# Side-chain substitutions in a minibinder against a Streptomyces acyl carrier protein

The target is an acyl carrier protein from Streptomyces.

Target sequence: MSDTRAAAEEIVAGSWERHTGMPPAADSNFFADGGTSVGMIRLVQDIGDGLGVALEFADVYAVETYAELCGLIGAQRAATDSPGRTSLRGSA

Starting binder sequence: SVRRIRRLYRRALREVARARSPEEAAEIVRRFMRQVSREVEAAGSGREARARDYEGRKLIAKLYHALREKGLSVDEIERLRGDF

Predicted starting complex, target first:
């Protein structure tokens, strides 16, 4: 259980750094850290695929900080686990 | 100005919503990107140029999302990015 959480945190932080060039801090903002317009689209896709969650762009766009993003992802993971079986990771 | 970029965005979003093909929607967004580029260049350098660039990048991301709803893949959208 704790290993699964740590793996999820690695995916989220890794995706952030890949698309901004900077490791995230709790108060980091995606565009202020160097994220691009297409980078945000890719970020949502990468995290959703990597964690098998339905991550909506509009919800990601509305958060301001990395900490808020992590909270959103946690809520979406809980919702995804509830409605049914886990989706295949990385589905295209 | 940032206000002008936001006004142009609202127009582009309405046009994308009414677009009849992915190609038409892509051209609308490409035009908006050119408009943002002109607004950033007009500000020169410094804080104002960075503010326009920042706002433009945020609004372009929203328009890219609208293009996905029109059927463009992320790969197709990436080919539109040009300067952004």
């Amino acid at each position: 259980m704790s290993d699964t959480r740590a793996a999820a945190e690695e995916i989220v932080a890794g995706s952030w750094e890949r698309h901004t060039g900077m490791p995230p801090a709790a108060d980091s903002n995606f565009f202020a850290d160097g994220g691009t317009s297409v980078g945000m689209i890719r970020l949502v896709q990468d995290i959703g695929d990597g964690l098998g969650v339905a991550l909506e762009f509009a919800d990601v766009y509305a958060v301001e900080t990395y900490a808020e993003l992590c909270g959103l992802i946690g809520a979406q993971r809980a919702a995804t686990d509830s409605p049914g079986r886990t989706s295949l990771r990385g589905s295209a | 100005s940032v206000r002008r970029i936001r006004r142009l965005y609202r127009r582009a979003l309405r046009e994308v919503a009414r677009a009849r093909s992915p190609e038409e929607a892509a051209e609308i967004v490409r035009r908006f990107m050119r408009q943002v580029s002109r607004e950033v260049e007009a500000a020169g350098s410094g804080r104002e140029a960075r503010a326009r660039d920042y706002e433009g990048r945020k609004l372009i991301a929203k328009l890219y999302h609208a293009l996905r709803e029109k059927g463009l893949s992320v790969d197709e959208i990436e080919r539109l990015r040009g300067d952004f």

All structures and effects on binding described here come from computation, and none has been measured experimentally.

## 1. Positions 60, 62, 75 and 84

With valine in place of Ile60, arginine in place of Lys62, tyrosine in place of Asp75 and glutamine in place of Phe84, the binder is predicted to form a less stable complex. It cannot be placed reliably on the target. Tyrosine lacks the charge that pairs Asp75 with target Arg42, a possible cost, but the four effects cannot be separated. The starting design remains the reference, the best design so far.

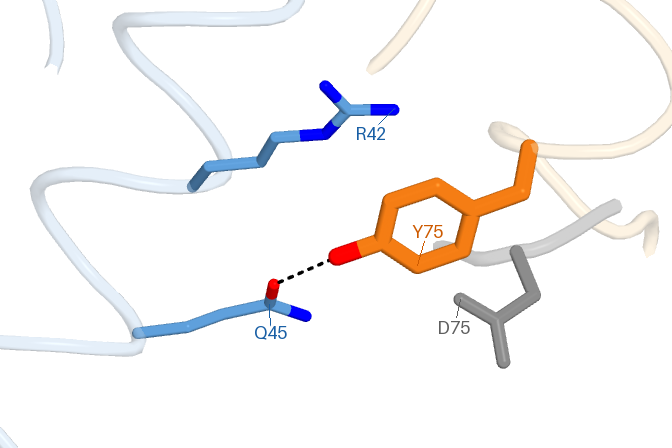
Tyrosine in place of Asp75 near target Arg42 and Gln45, with the old side chain gray, the new one orange and target residues blue. Each close-up shows one of several predicted models, with close polar atoms joined by dashes; the description keeps to bonds found in a majority of the models.

## 2. Position 66

Leucine in place of Ala66 is predicted to boost binding. Neither residue keeps a contact with the target, although binder Lys58, on the same third helix, gains a backbone hydrogen bond to target Tyr61. The benefit is therefore probably indirect. This variant becomes the reference.

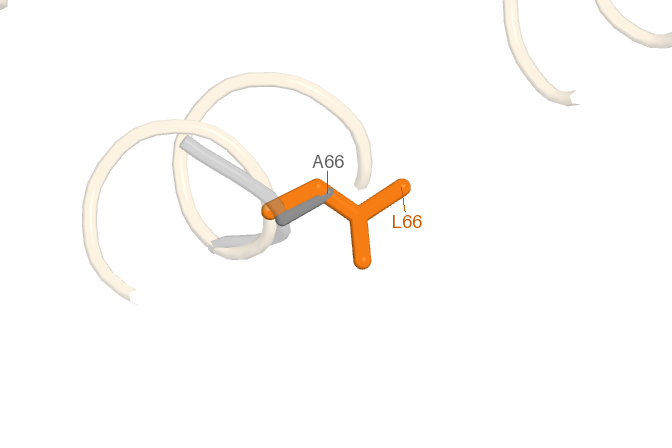
Leucine in place of Ala66, with no target residue near enough to draw.

## 3. Position 65

Tyrosine in place of His65 is expected to reduce affinity sharply. Both rings rest against target Phe57, so the contacts do not explain the loss. The larger ring may fit poorly in these particular surroundings.

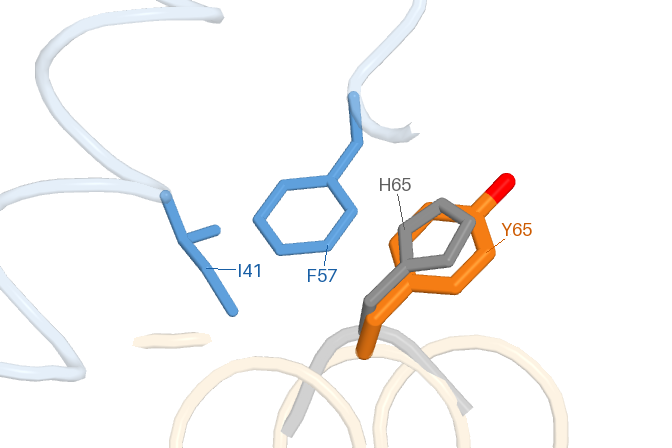
Tyrosine in place of His65, beside target Ile41 and Phe57.

## 4. Positions 62 and 78

With proline in place of Lys62 and aspartate in place of Glu78, the modelled interaction gets much stronger. Lys62 packs against target Tyr61, whereas proline meets both that ring and target Phe57, which binder Ala61 now also touches. Aspartate, one carbon shorter than glutamate, keeps the contact with target Val38 and the salt bridge to target Arg42. Fuller nonpolar packing on the aromatic rings may contribute, but neither substitution is tested alone. Both enter the reference.

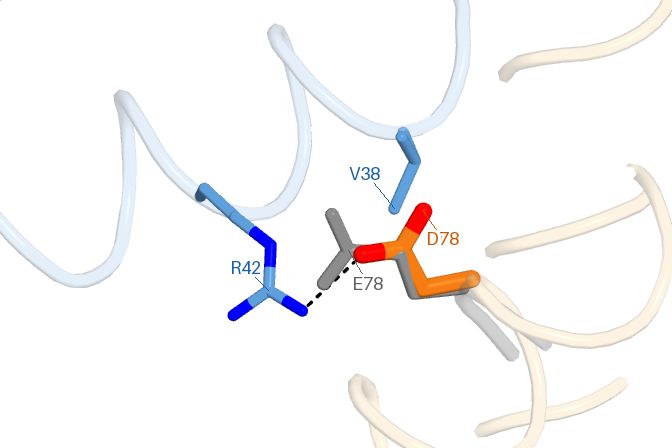
Aspartate in place of Glu78, with target Val38 and Arg42.

## 5. Positions 65 and 78

Phenylalanine in place of His65, combined with glutamate in place of Asp78, is predicted to destabilize the complex greatly. Both positions keep their partners, but binder Val74 loses its contact with target Ile41. One or both larger side chains may shift the binder's fourth helix, which carries Val74.

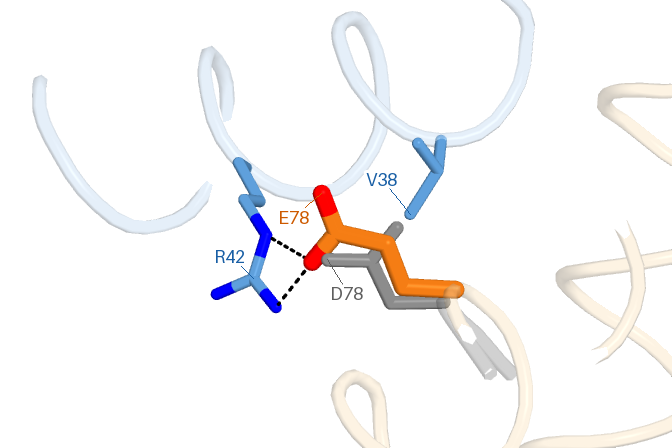
Glutamate in place of Asp78, with target Val38 and Arg42.

## 6. Position 65

For tyrosine in place of His65, now alongside binder Pro62 and Asp78, the predicted effect is strongly negative. The ring still meets target Phe57, while binder Val74 again parts from target Ile41. In this reference, a change at position 65 is thus enough to disturb packing on another helix.

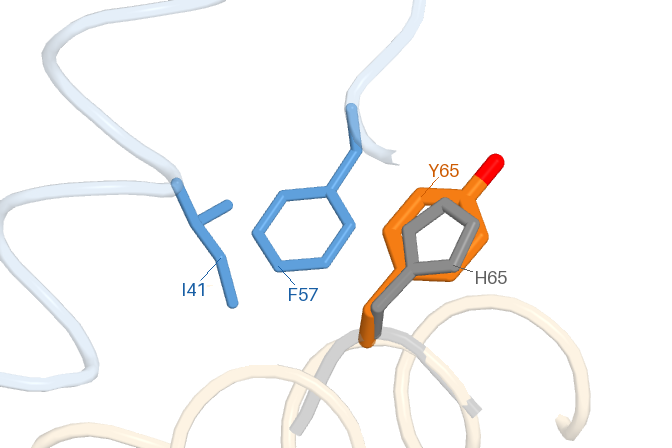
Tyrosine in place of His65, near target Ile41 and Phe57.

## 7. Positions 1, 30, 59 and 65

Aspartate in place of Ser1, alanine in place of Arg30, proline in place of Leu59 and tyrosine in place of His65 are together predicted to diminish binding severely. No dependable binding arrangement emerges. Binder Ser1 and Arg30 have no lasting target contacts, and Leu59 only grazes target Tyr61. The new tyrosine is already unfavorable in this reference, and proline might additionally distort the third helix.

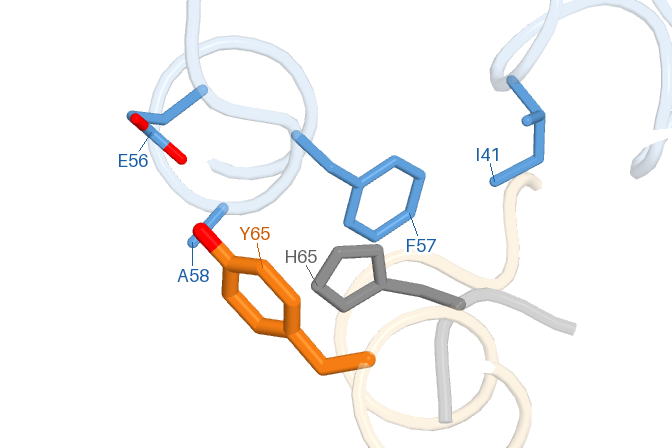
Tyrosine in place of His65, overlaid on the reference pose near target Ile41, Glu56, Phe57 and Ala58.

## 8. Positions 65 and 68

With methionine in place of His65 and isoleucine in place of Arg68, the modelled interaction gets weaker. Both new side chains pack against target Ile41, and methionine retains target Phe57, but binder Ala61 loses its contact with target Phe31. Added hydrophobic contact in one place need not improve the whole interface.

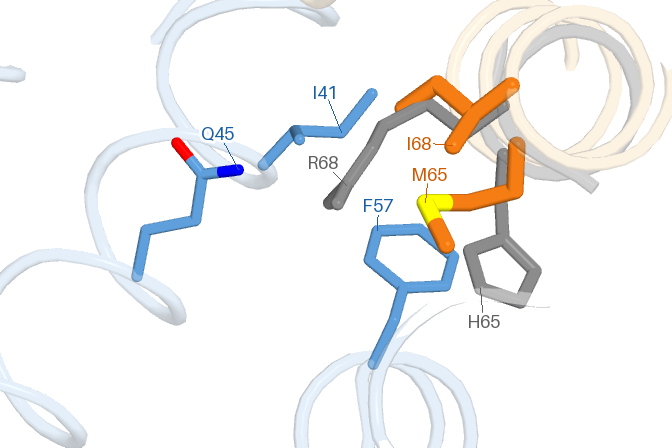
Methionine in place of His65 and isoleucine in place of Arg68, with target Ile41, Gln45 and Phe57.

## 9. Positions 61, 64, 68 and 78

This variant has asparagine in place of Ala61, aspartate in place of Tyr64, lysine in place of Arg68 and glutamate in place of Asp78. It is expected to reduce affinity greatly, and its placement is uncertain. In the reference, Ala61 sits against target Phe31, Ser37 and Phe57, while Tyr64 covers target Ser37, Val38 and Ile41. Strongly polar replacements plausibly suit these largely nonpolar surfaces poorly.

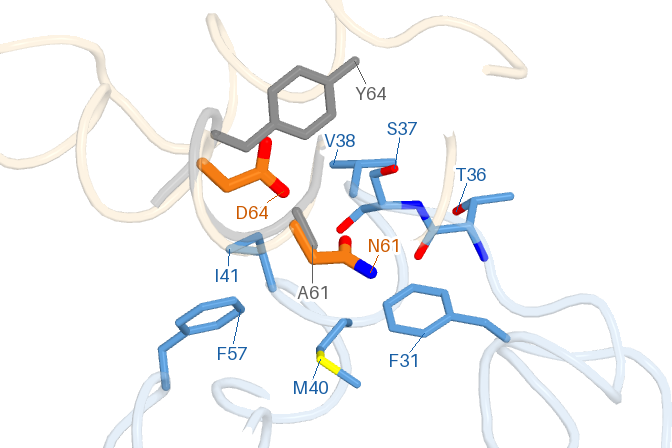
Asparagine in place of Ala61 and aspartate in place of Tyr64, overlaid on the reference pose near target Phe31, Ser37, Val38, Ile41 and Phe57.

## 10. Positions 58, 60, 61 and 74

Histidine in place of Lys58, leucine in place of Ile60, serine in place of Ala61 and isoleucine in place of Val74 have a strongly negative predicted effect. All four original residues touch the target, Lys58 lying against target Phe31 and Tyr61. Even modest changes in shape may add up, but without a trustworthy pose the cause stays unresolved.

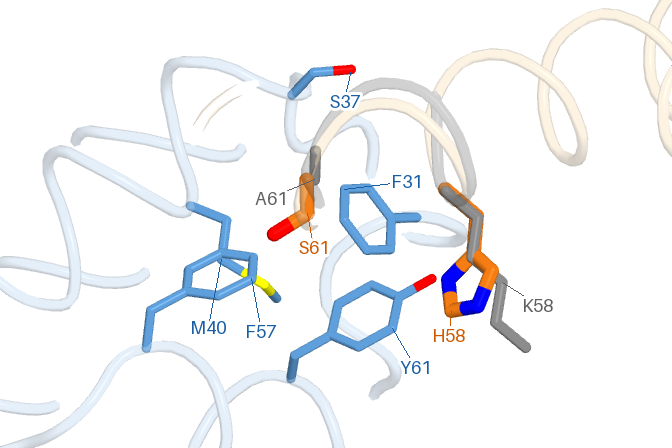
Serine in place of Ala61 and histidine in place of Lys58, overlaid on the reference pose near target Phe31, Ser37, Phe57 and Tyr61.

## 11. Positions 57, 59, 61 and 74

Tyrosine in place of Arg57, phenylalanine in place of Leu59, leucine in place of Ala61 and alanine in place of Val74 are predicted to destabilize the complex severely. The variant finds no convincing position on the target. Arg57 hydrogen-bonds to the backbone of target Phe31 and Gly35, a pattern tyrosine is unlikely to reproduce, and leucine may crowd the space alanine occupies.

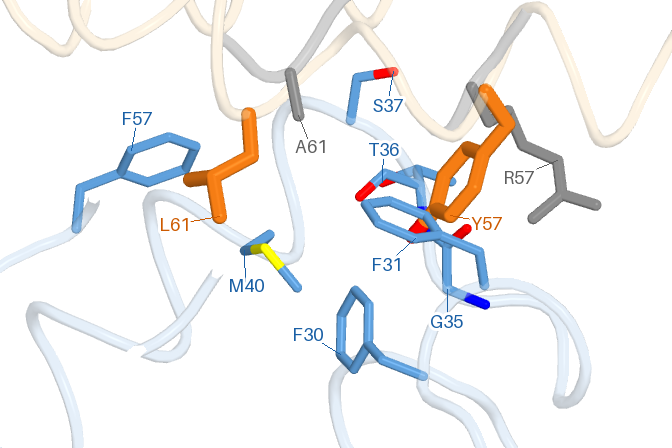
Leucine in place of Ala61 and tyrosine in place of Arg57, overlaid on the reference pose near target Phe31, Gly35, Ser37 and Phe57.

## 12. Positions 5, 22, 65 and 81

With valine in place of Ile5, alanine in place of Pro22, tyrosine in place of His65 and serine in place of Arg81, the modelled interaction gets much weaker. The new contacts cannot be assigned reliably. Of the original residues, only His65 makes substantial target contact, and the result is consistent with that of tyrosine alone in variant 6.

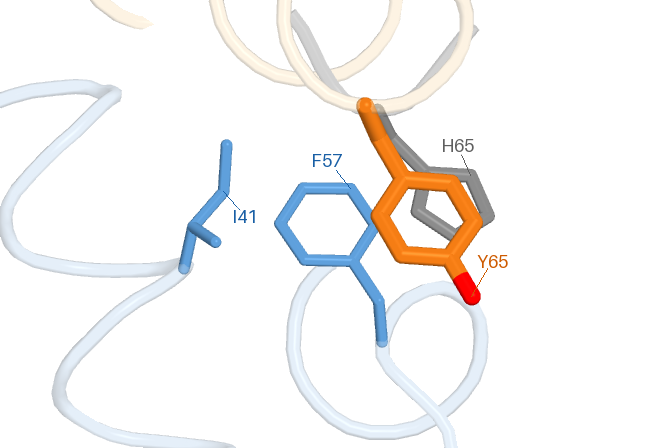
Tyrosine in place of His65, shown with target Ile41 and Phe57.

## 13. Positions 40, 54, 62 and 65

Isoleucine in place of Val40, methionine in place of Tyr54, tryptophan in place of Pro62 and tyrosine in place of His65 are together predicted to stabilize the complex. The broad tryptophan ring keeps target Phe57 and Tyr61 and adds target Ala58. Methionine preserves packing against target Phe31 and Ala32, Tyr65 still meets target Phe57, and position 40 has no steady target partner.

Elsewhere, binder Lys58 gains a salt bridge to target Glu64, while Arg57 loses its hydrogen bond to the backbone of target Phe31 and Ala61 leaves target Phe57. Trp62, about one helical turn from Tyr65, may reseat the helix so that the previously costly tyrosine fits, although no variant isolates this. All four substitutions pass into the reference.

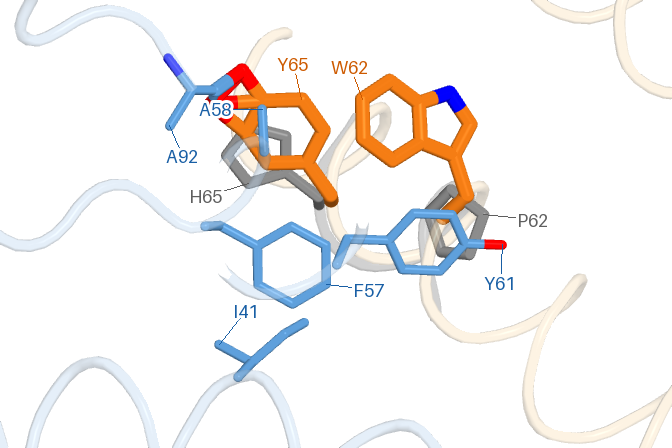
Tryptophan in place of Pro62 and tyrosine in place of His65, with target Ile41, Phe57, Ala58 and Tyr61.

## 14. Positions 64 and 68

Asparagine in place of Tyr64, with leucine in place of Arg68, is predicted to diminish binding. The ring's packing against target Ser37, Val38 and Ile41 gives way to a hydrogen bond with that serine, while leucine packs against target Ile41. Binder Phe84 gains a backbone hydrogen bond to target Ser37 as binder Arg57 loses one. The new contacts apparently do not compensate for those lost.

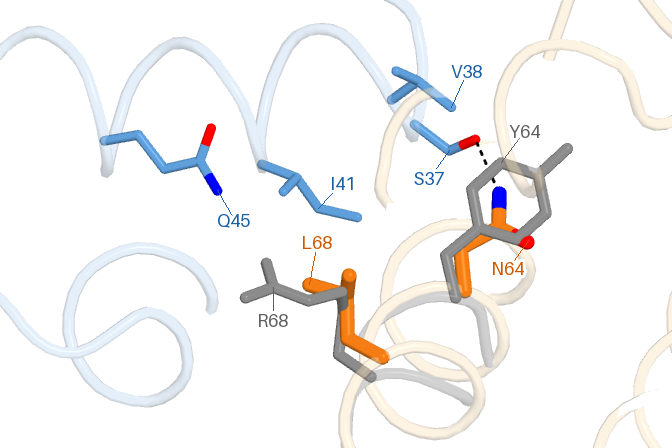
Asparagine in place of Tyr64 and leucine in place of Arg68, with target Ser37, Val38, Ile41 and Gln45.

## 15. Positions 58 and 65

For glutamate in place of Lys58 and phenylalanine in place of Tyr65, the predicted effect is strongly negative. No pose is well supported. The charge reversal would turn the salt bridge with target Glu64 into a repulsion, a likely cause, though losing the tyrosine hydroxyl may also matter.

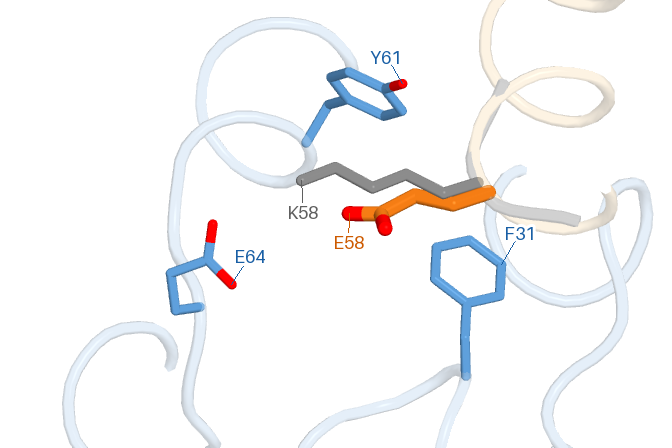
Glutamate in place of Lys58, overlaid on the reference pose near target Phe31, Tyr61 and Glu64.

## 16. Positions 60, 65, 75 and 81

Aspartate in place of Ile60, leucine in place of Tyr65, tyrosine in place of Asp75 and valine in place of Arg81 are expected to reduce affinity sharply. Position 60 now scarcely reaches target Ser37, position 75 loses its salt bridge to target Arg42, and binder Tyr64 and Val74 separate from target Ser37 and Ile41, respectively. These losses seem to outweigh leucine's added contact with target Ile41 and new hydrogen bonds to target Tyr61.

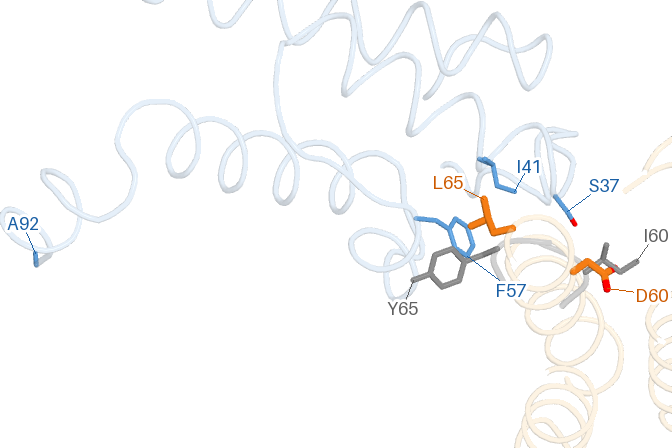
Leucine in place of Tyr65 and aspartate in place of Ile60, with target Ser37, Ile41 and Phe57.

## The resulting design and its interface

Variant 13 is the best overall and is predicted to bind much more strongly than the starting design. It carries Leu66 from variant 2, Asp78 from variant 4, and its own Ile40, Met54, Trp62 and Tyr65.

Final binder sequence: SVRRIRRLYRRALREVARARSPEEAAEIVRRFMRQVSREIEAAGSGREARARDMEGRKLIAWLYYLLREKGLSVDEIDRLRGDF

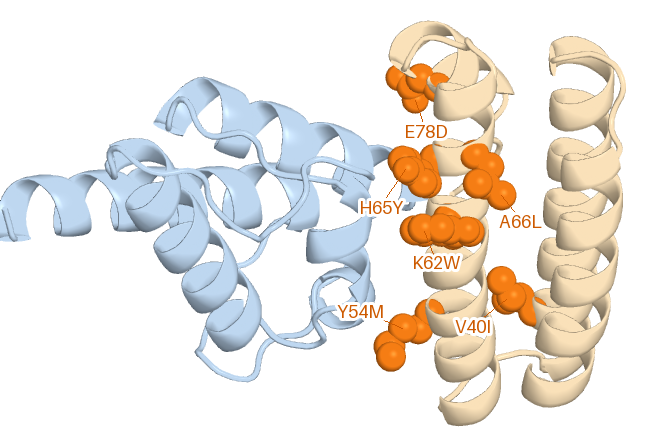
The final complex, with the target pale blue, the binder pale orange and side chains that differ from the start as orange spheres.

The predictions favor a binder whose third helix covers the target's aromatic residues: Met54 and a small Ala61 against target Phe31, Trp62 across target Phe57 and Tyr61, and Tyr65 on target Phe57. Binder Ile60, Tyr64 and Val74 supply largely nonpolar packing along target Ser37, Val38 and Ile41. Around this core, the favored polar residues are Arg57 for the backbone of target Gly35, a positive Lys58 for target Glu64, and acidic Asp75 and Asp78 for target Arg42.

The predictions disfavor polar or bulky residues at binder position 61, small polar residues at 64, negative charge at 58 or 60, and loss of the acid at 75, although all these lessons come from combined substitutions. Position 65 depends on context: histidine is preferred in designs with Lys62 or Pro62, and tyrosine appears in an improved design only together with Ile40, Met54 and Trp62.